# Side chains at a minibinder interface

The target is a bacterial Type I restriction enzyme R protein N-terminal domain-containing protein.

Target sequence: MQFLNFPTYHFRFKNSENKTHIFDEIRKKFVVLQPEEWVRQHVVQYLLHEKNYPKSLINVEKELKVNGLNKRYDVVVYRPDGSIFLVVECKAPTVSISQATFDQIARYNMTLNATILMVTNGISHYYCMVDFQAQQYRFLKTLPDYSIVK

Starting binder sequence: MMIEIFQGPNEMIIRLVDDGKVLIELKFVPGEPFVLNRADVSDELVESFIKAVAKLFKSLQGEEEAREFLYNAELGKRLGLWRRFR

A model of the two together, with the target as the first chain:
Amino acid sequence: MQFLNFPTYHFRFKNSENKTHIFDEIRKKFVVLQPEEWVRQHVVQYLLHEKNYPKSLINVEKELKVNGLNKRYDVVVYRPDGSIFLVVECKAPTVSISQATFDQIARYNMTLNATILMVTNGISHYYCMVDFQAQQYRFLKTLPDYSIVK
Amino acid sequence: MMIEIFQGPNEMIIRLVDDGKVLIELKFVPGEPFVLNRADVSDELVESFIKAVAKLFKSLQGEEEAREFLYNAELGKRLGLWRRFR
């Protein structure tokens, strides 16, 4: 059993329609459990409990328009003014995150004008500050606490 | 009834809970036989719980991991690691 590289969190499960479901605290419903969903639910708990992100500003599997197309994002966190502060891309734990893959994800998401991009497979976590105007990004060692939002 | 999981970096605890009461608790530490504690419930309920946990492992890790769990559960039972609470 491969454990995720996160603090200990509590999760609720049930079986329905011959599938295991996990409770999603943000969407307030049980959703089908899959490896990527396991990572996504850990990210939600991490944001809430370790980084003080407001629950009401966290969105899960949010559909946004990017480059004229609808794209579903794993987690999106807004500032109080409605602008995007954080976007998270979750991968299953068996998916490696290479520099090339990270660069592709970062460039694709620059048009969202999010301040921070996080990419994780639940084992390795990567964070960057995004500058849409300069078409550049730089890595961060940690995800900033939400208290830095003004 | 609900299954609750506490998953940290070095252990996982899986519980069957009914109306706030823990009926069965399974502790999993990598590299060790797991330990099961139970309230005064039927053996049938315990076996159903084990099957539900196997299904959860299948969802997270796949068929091989689910099969390995079932093998280790049976081994733990034979080694006397299925105990009453306290």

All structures and outcomes here are computed predictions, and none has been confirmed by experiment.

## The binder's helices

If we introduce K55Q+L56I, does predicted binding go down? No, it rises sharply. Gln55, like the lysine before it, only grazes target Asn15, Asn18 and Thr20, while Ile56 keeps leucine's contacts with target Phe13 and Thr20. Isoleucine's shape may fit better, or shedding a positive charge may help, but the contacts cannot say which. This variant becomes the parent, the best design so far, which receives further edits.

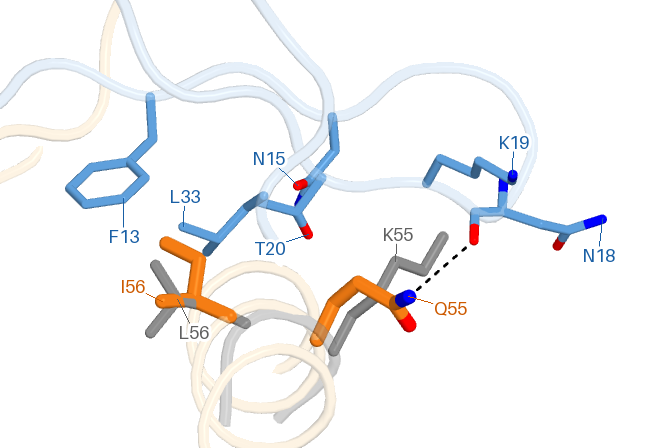
K55Q+L56I near target Phe13, Asn15, Asn18 and Thr20, with old side chains gray, new ones orange and target residues blue. Dashes in these pictures mark polar contacts in a single prediction; the text goes by what most predictions agree on, which may be fewer bonds.

If L60M+E65A goes into the binder, is the modelled complex more or less stable? More stable, and both edits are carried forward. Met60 keeps leucine's contacts with target Met1 and Trp38 and trades Leu33 for Phe13, so its flexible chain may suit these aromatic rings. Ala65 gives up a hydrogen bond to the backbone of target Met1, but binder Glu68 takes it over. Either edit could be responsible.

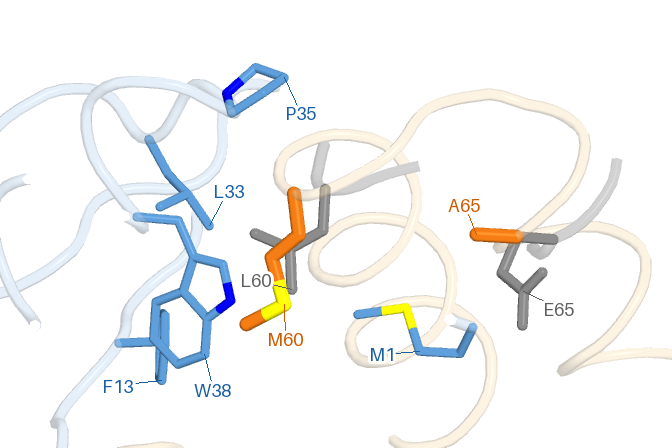
L60M+E65A beside target Met1, Phe13, Leu33 and Trp38.

## Around the target's N-terminal segment

If the binder carries Q7M, does predicted binding get stronger? No, it weakens greatly. Met7 preserves the backbone bond to target Tyr9 and lies against Phe3 and Trp38, but Gln7's hydrogen bond to target His42 disappears. Binder Met60 also leaves target Met1. Extra nonpolar contact apparently cannot replace the polar amide here.

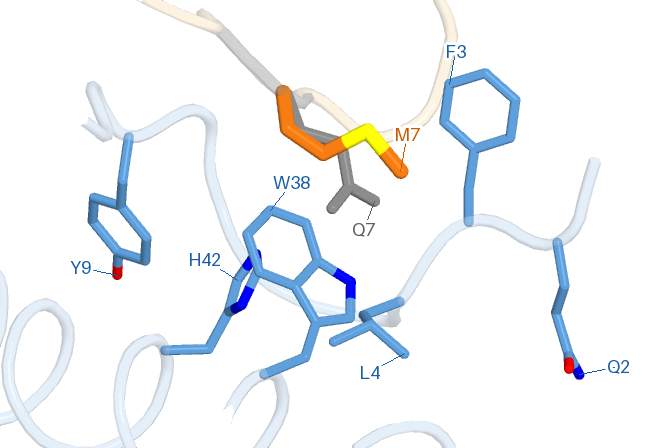
Q7M among target Phe3, Tyr9, Trp38 and His42.

Does N10F+F57V gain or lose predicted affinity relative to the parent? It loses affinity. Phe10 merely brushes target Phe3, as asparagine does. Val57 still meets target Met1, which exchanges binder Met60 for Met12 as a neighbour. The smaller valine may fill this space poorly, though its effect is not isolated.

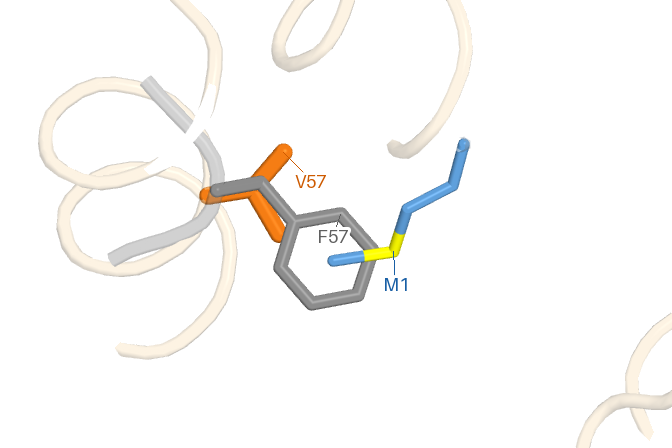
F57V next to target Met1.

Is Q7M+P30V predicted to bind better than the parent, worse, or the same? Worse. Met7 again lacks the bond to target His42, and Val30 rests on target Phe3 just as proline does. Binder Met12 replaces Met60 against target Met1. The loss is smaller than with Q7M alone, so P30V may compensate in part.

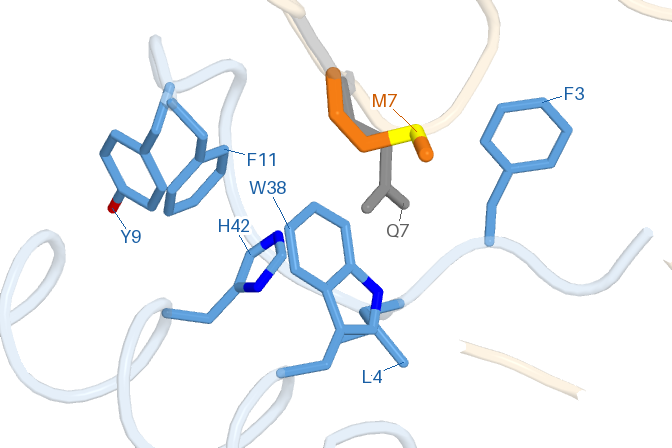
Q7M with target Phe3, Phe11, Trp38 and His42.

How does predicted affinity change with F6H+M12Q? It falls steeply, and the binder can no longer be placed reliably. In the parent, Phe6 lies against target His10 and Met12 against target Phe3. Both replacements are more polar, which plausibly undermines that packing, but there are no trustworthy new contacts to inspect.

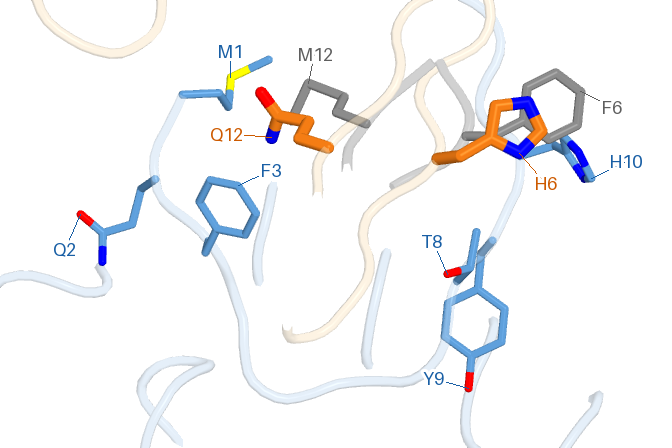
F6H+M12Q near target Phe3 and His10.

If we introduce M12I+S59E, does predicted binding go down? Yes, a long way, leaving the bound arrangement uncertain. The parent sets Met12 against target Phe3 and the small Ser59 against target Leu33. Branched isoleucine may lack methionine's reach, and a charged glutamate may sit badly beside leucine.

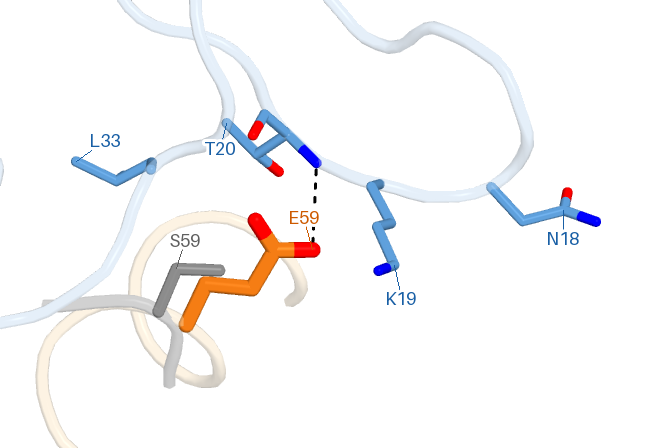
S59E beside target Thr20 and Leu33.

With E11W+E68G, is the modelled complex more or less stable? About equally stable, so the parent stays. Glu11 hardly reaches target Phe3, whereas Trp11 settles against target Thr8. Meanwhile, Gly68 loses the hydrogen bond to the backbone of target Met1. A gain and a loss may cancel, or neither may matter much.

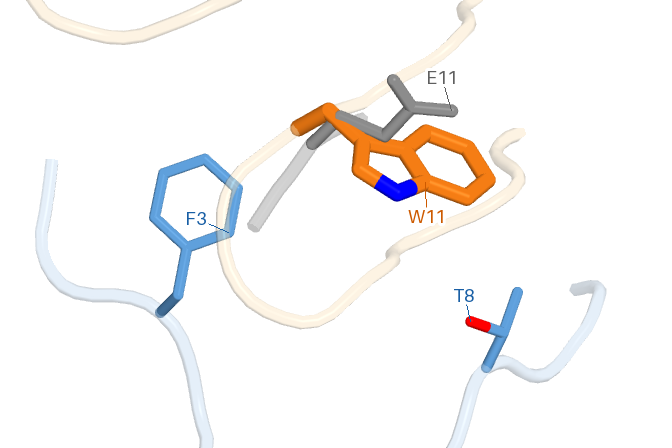
E11W with target Phe3 and Thr8.

Would S59F+M60Y strengthen predicted binding? No, it becomes much weaker, with no dependable model of the complex. The parent's Ser59 touches target Leu33, and its Met60 fits among target Met1, Phe13 and Trp38. Two adjacent aromatic rings are probably too bulky for this surface, though either might do the damage alone.

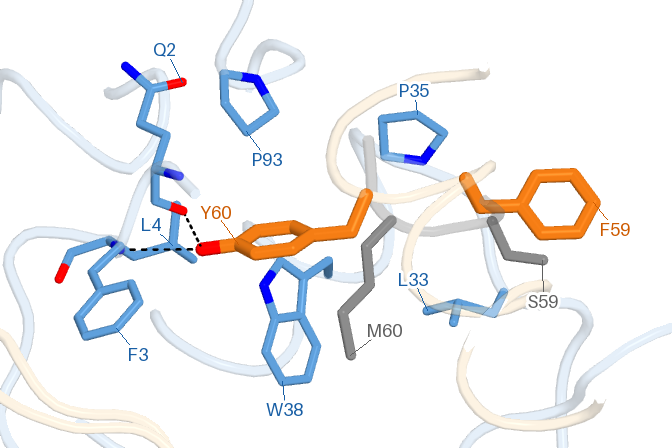
S59F+M60Y near target Leu33, Pro35 and Trp38.

## The paired strands and their neighbours

Does I5E+M12T gain or lose predicted affinity? It loses a great deal, and the binder's position becomes unclear. In the parent, Ile5 pairs its backbone with target Phe11 and presses its side chain against Phe13. Glutamate would put a charge in these nonpolar surroundings, while Thr12 may be too short to retain Met12's contact with target Phe3.

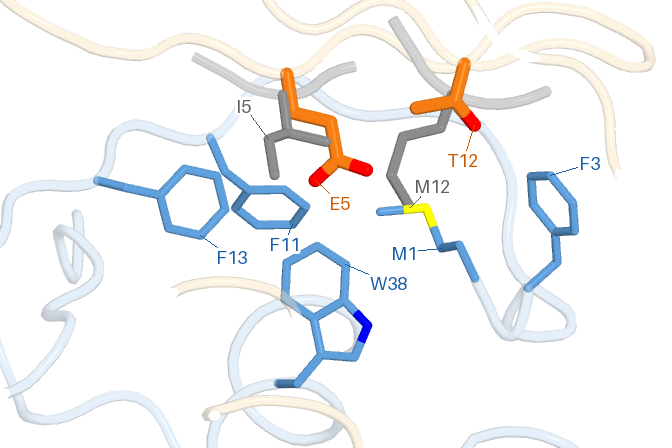
I5E+M12T among target Phe3, Phe11 and Phe13.

Is F6H alone better, worse or the same for predicted binding? Worse. His6 still lies against target His10, so the larger, less polar phenyl ring seems to be the better partner. The loss is milder than with F6H+M12Q, which suggests that M12Q adds to the damage in that pair.

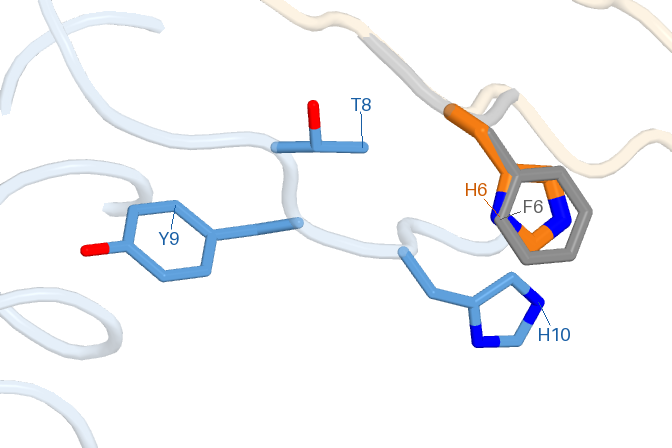
F6H beside target Thr8, Tyr9 and His10.

What happens to predicted affinity with I5M+F28M? It falls. Met5 retains the backbone bond to target Phe11 and the contact with Phe13, and even reaches Trp38. However, Phe28 touches both target Met1 and Phe3, while Met28 keeps only Met1. Binder Ile3 gains contact with target Phe13, but binder Met60 and Gln61 leave target Met1. Losses around the target's N-terminus may outweigh the gains.

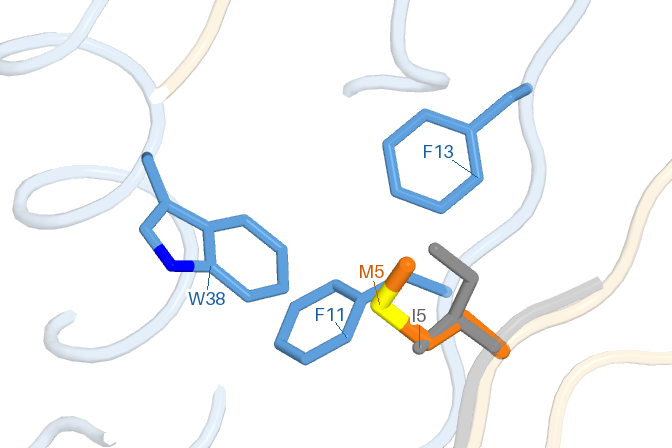
I5M with target Phe11, Phe13 and Trp38.

If we introduce I3W+I56L, does predicted binding go down? Yes, it drops sharply. Trp3 keeps the backbone bond to target Phe13 and adds packing against Phe13 and Lys14, but Leu56 abandons target Phe13 and Thr20 for Met1. Other contacts shift too: binder Gln55 gains a bond to target Asn18, and binder Gln7 loses its backbone bond to target Tyr9. The binder seems to be reseated, perhaps by tryptophan's bulk, the return to leucine, or both.

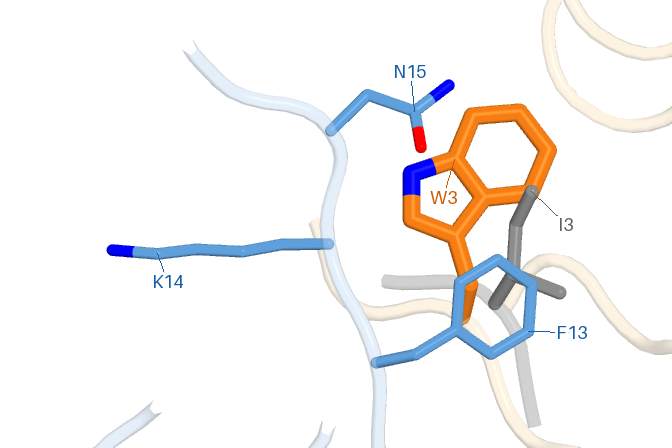
I3W near target Phe13, Lys14 and Asn15.

If E4F goes into the binder, is the modelled complex more or less stable? Less stable. Glu4 both touches target His10 and hydrogen-bonds to it, whereas Phe4 leans on target Arg12 instead. A ring can interact favorably with arginine, but here that apparently does not repay the lost polar contact.

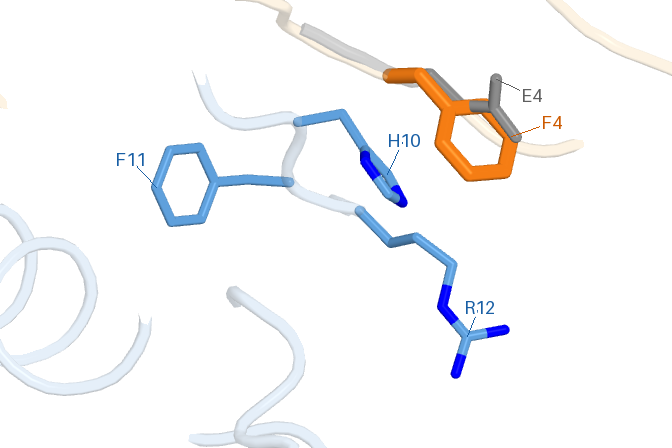
E4F beside target His10 and Arg12.

## Farther across the binder's sheet

If the binder carries N37Y, does predicted binding get stronger? Yes, and this variant becomes the parent. Neither Asn37 nor Tyr37, on the fourth strand, touches the target consistently, so the contacts do not explain the gain. Tyrosine generally suits strands better than asparagine and might steady the fold.

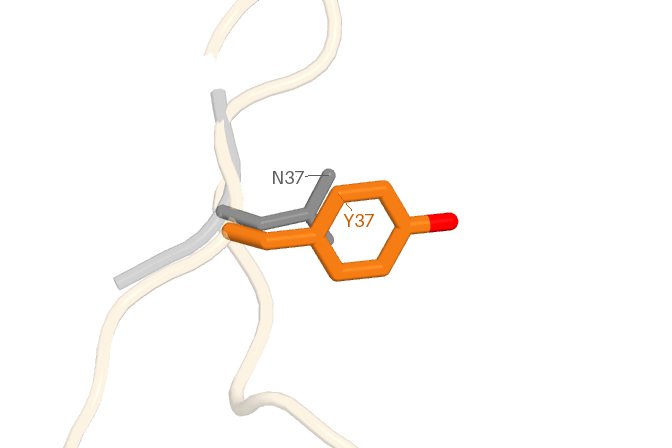
N37Y, with no target residue close enough to be drawn.

Does F28L+F57H gain or lose predicted affinity against this parent? It loses heavily, and no bound position is convincing. Binder Phe28 ordinarily contacts target Met1 and Phe3, and binder Phe57 also meets Met1. Shrinking one side chain and making the other polar may dismantle a nonpolar cradle for the target's N-terminus.

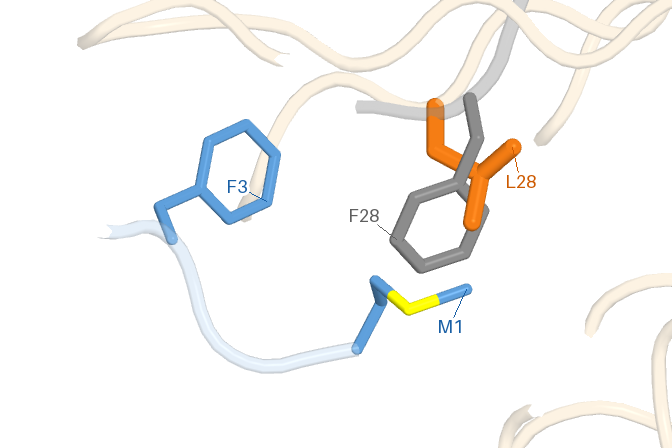
F28L next to target Met1 and Phe3.

Is F6E+F28R predicted to bind better than the parent, worse, or the same? Far worse. Glu6 still touches target His10, and Arg28 keeps target Met1 but loses Phe3. Both edits replace rings with charges, probably at a cost in packing and desolvation, although their shares cannot be separated.

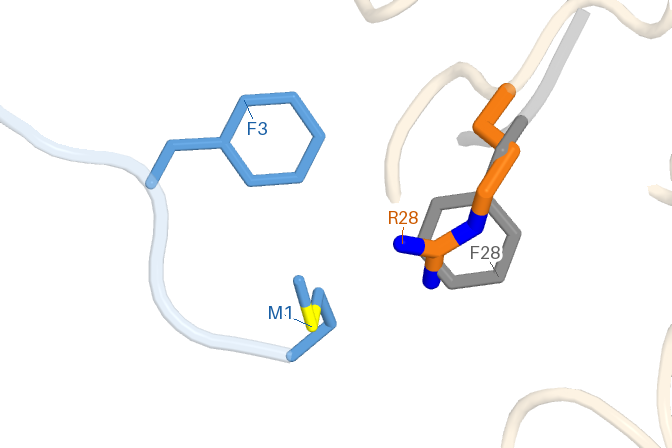
F28R beside target Met1 and Phe3.

## The interface as a whole

The best design carries N37Y+K55Q+L56I+L60M+E65A and is predicted to bind far better than the start.

Its sequence: MMIEIFQGPNEMIIRLVDDGKVLIELKFVPGEPFVLYRADVSDELVESFIKAVAQIFKSMQGEEAAREFLYNAELGKRLGLWRRFR

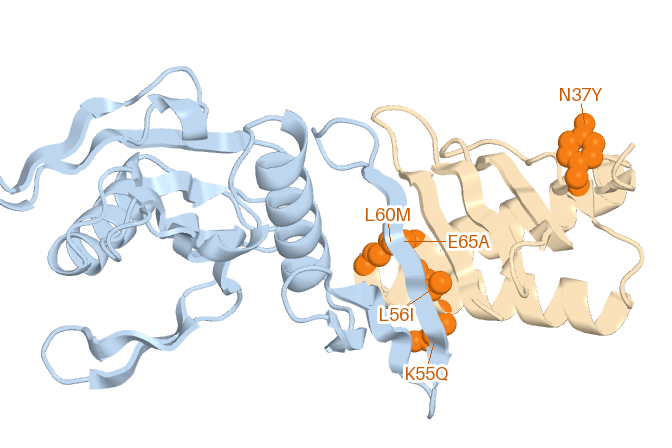
The whole final complex, with the target pale blue, the binder pale orange and side chains that differ from the start as orange spheres.

What does this target want from a binder? The predictions favor a strand whose Ile3, Ile5 and Gln7 pair their backbones with target Phe13, Phe11 and Tyr9. Along it, they prefer hydrogen-bonding Glu4 and aromatic Phe6 facing target His10. Polar glutamine also beats methionine at position 7, although its bond to target His42 is absent from the final model.

Nearby, they favor nonpolar packing: binder Met12, Phe28 and Phe57 around target Met1 and Phe3, branched Ile56 against target Phe13 and Thr20, and flexible Met60 reaching target Trp38, with a small residue at binder position 59. These preferences come from paired edits, so each is less certain. Away from the contacts, binder Tyr37 is favored too.

The predictions argue against putting charged or polar side chains at the nonpolar sites, and against bulky rings at binder positions 3, 59 and 60. A new contact often fails to make up for the one it displaces.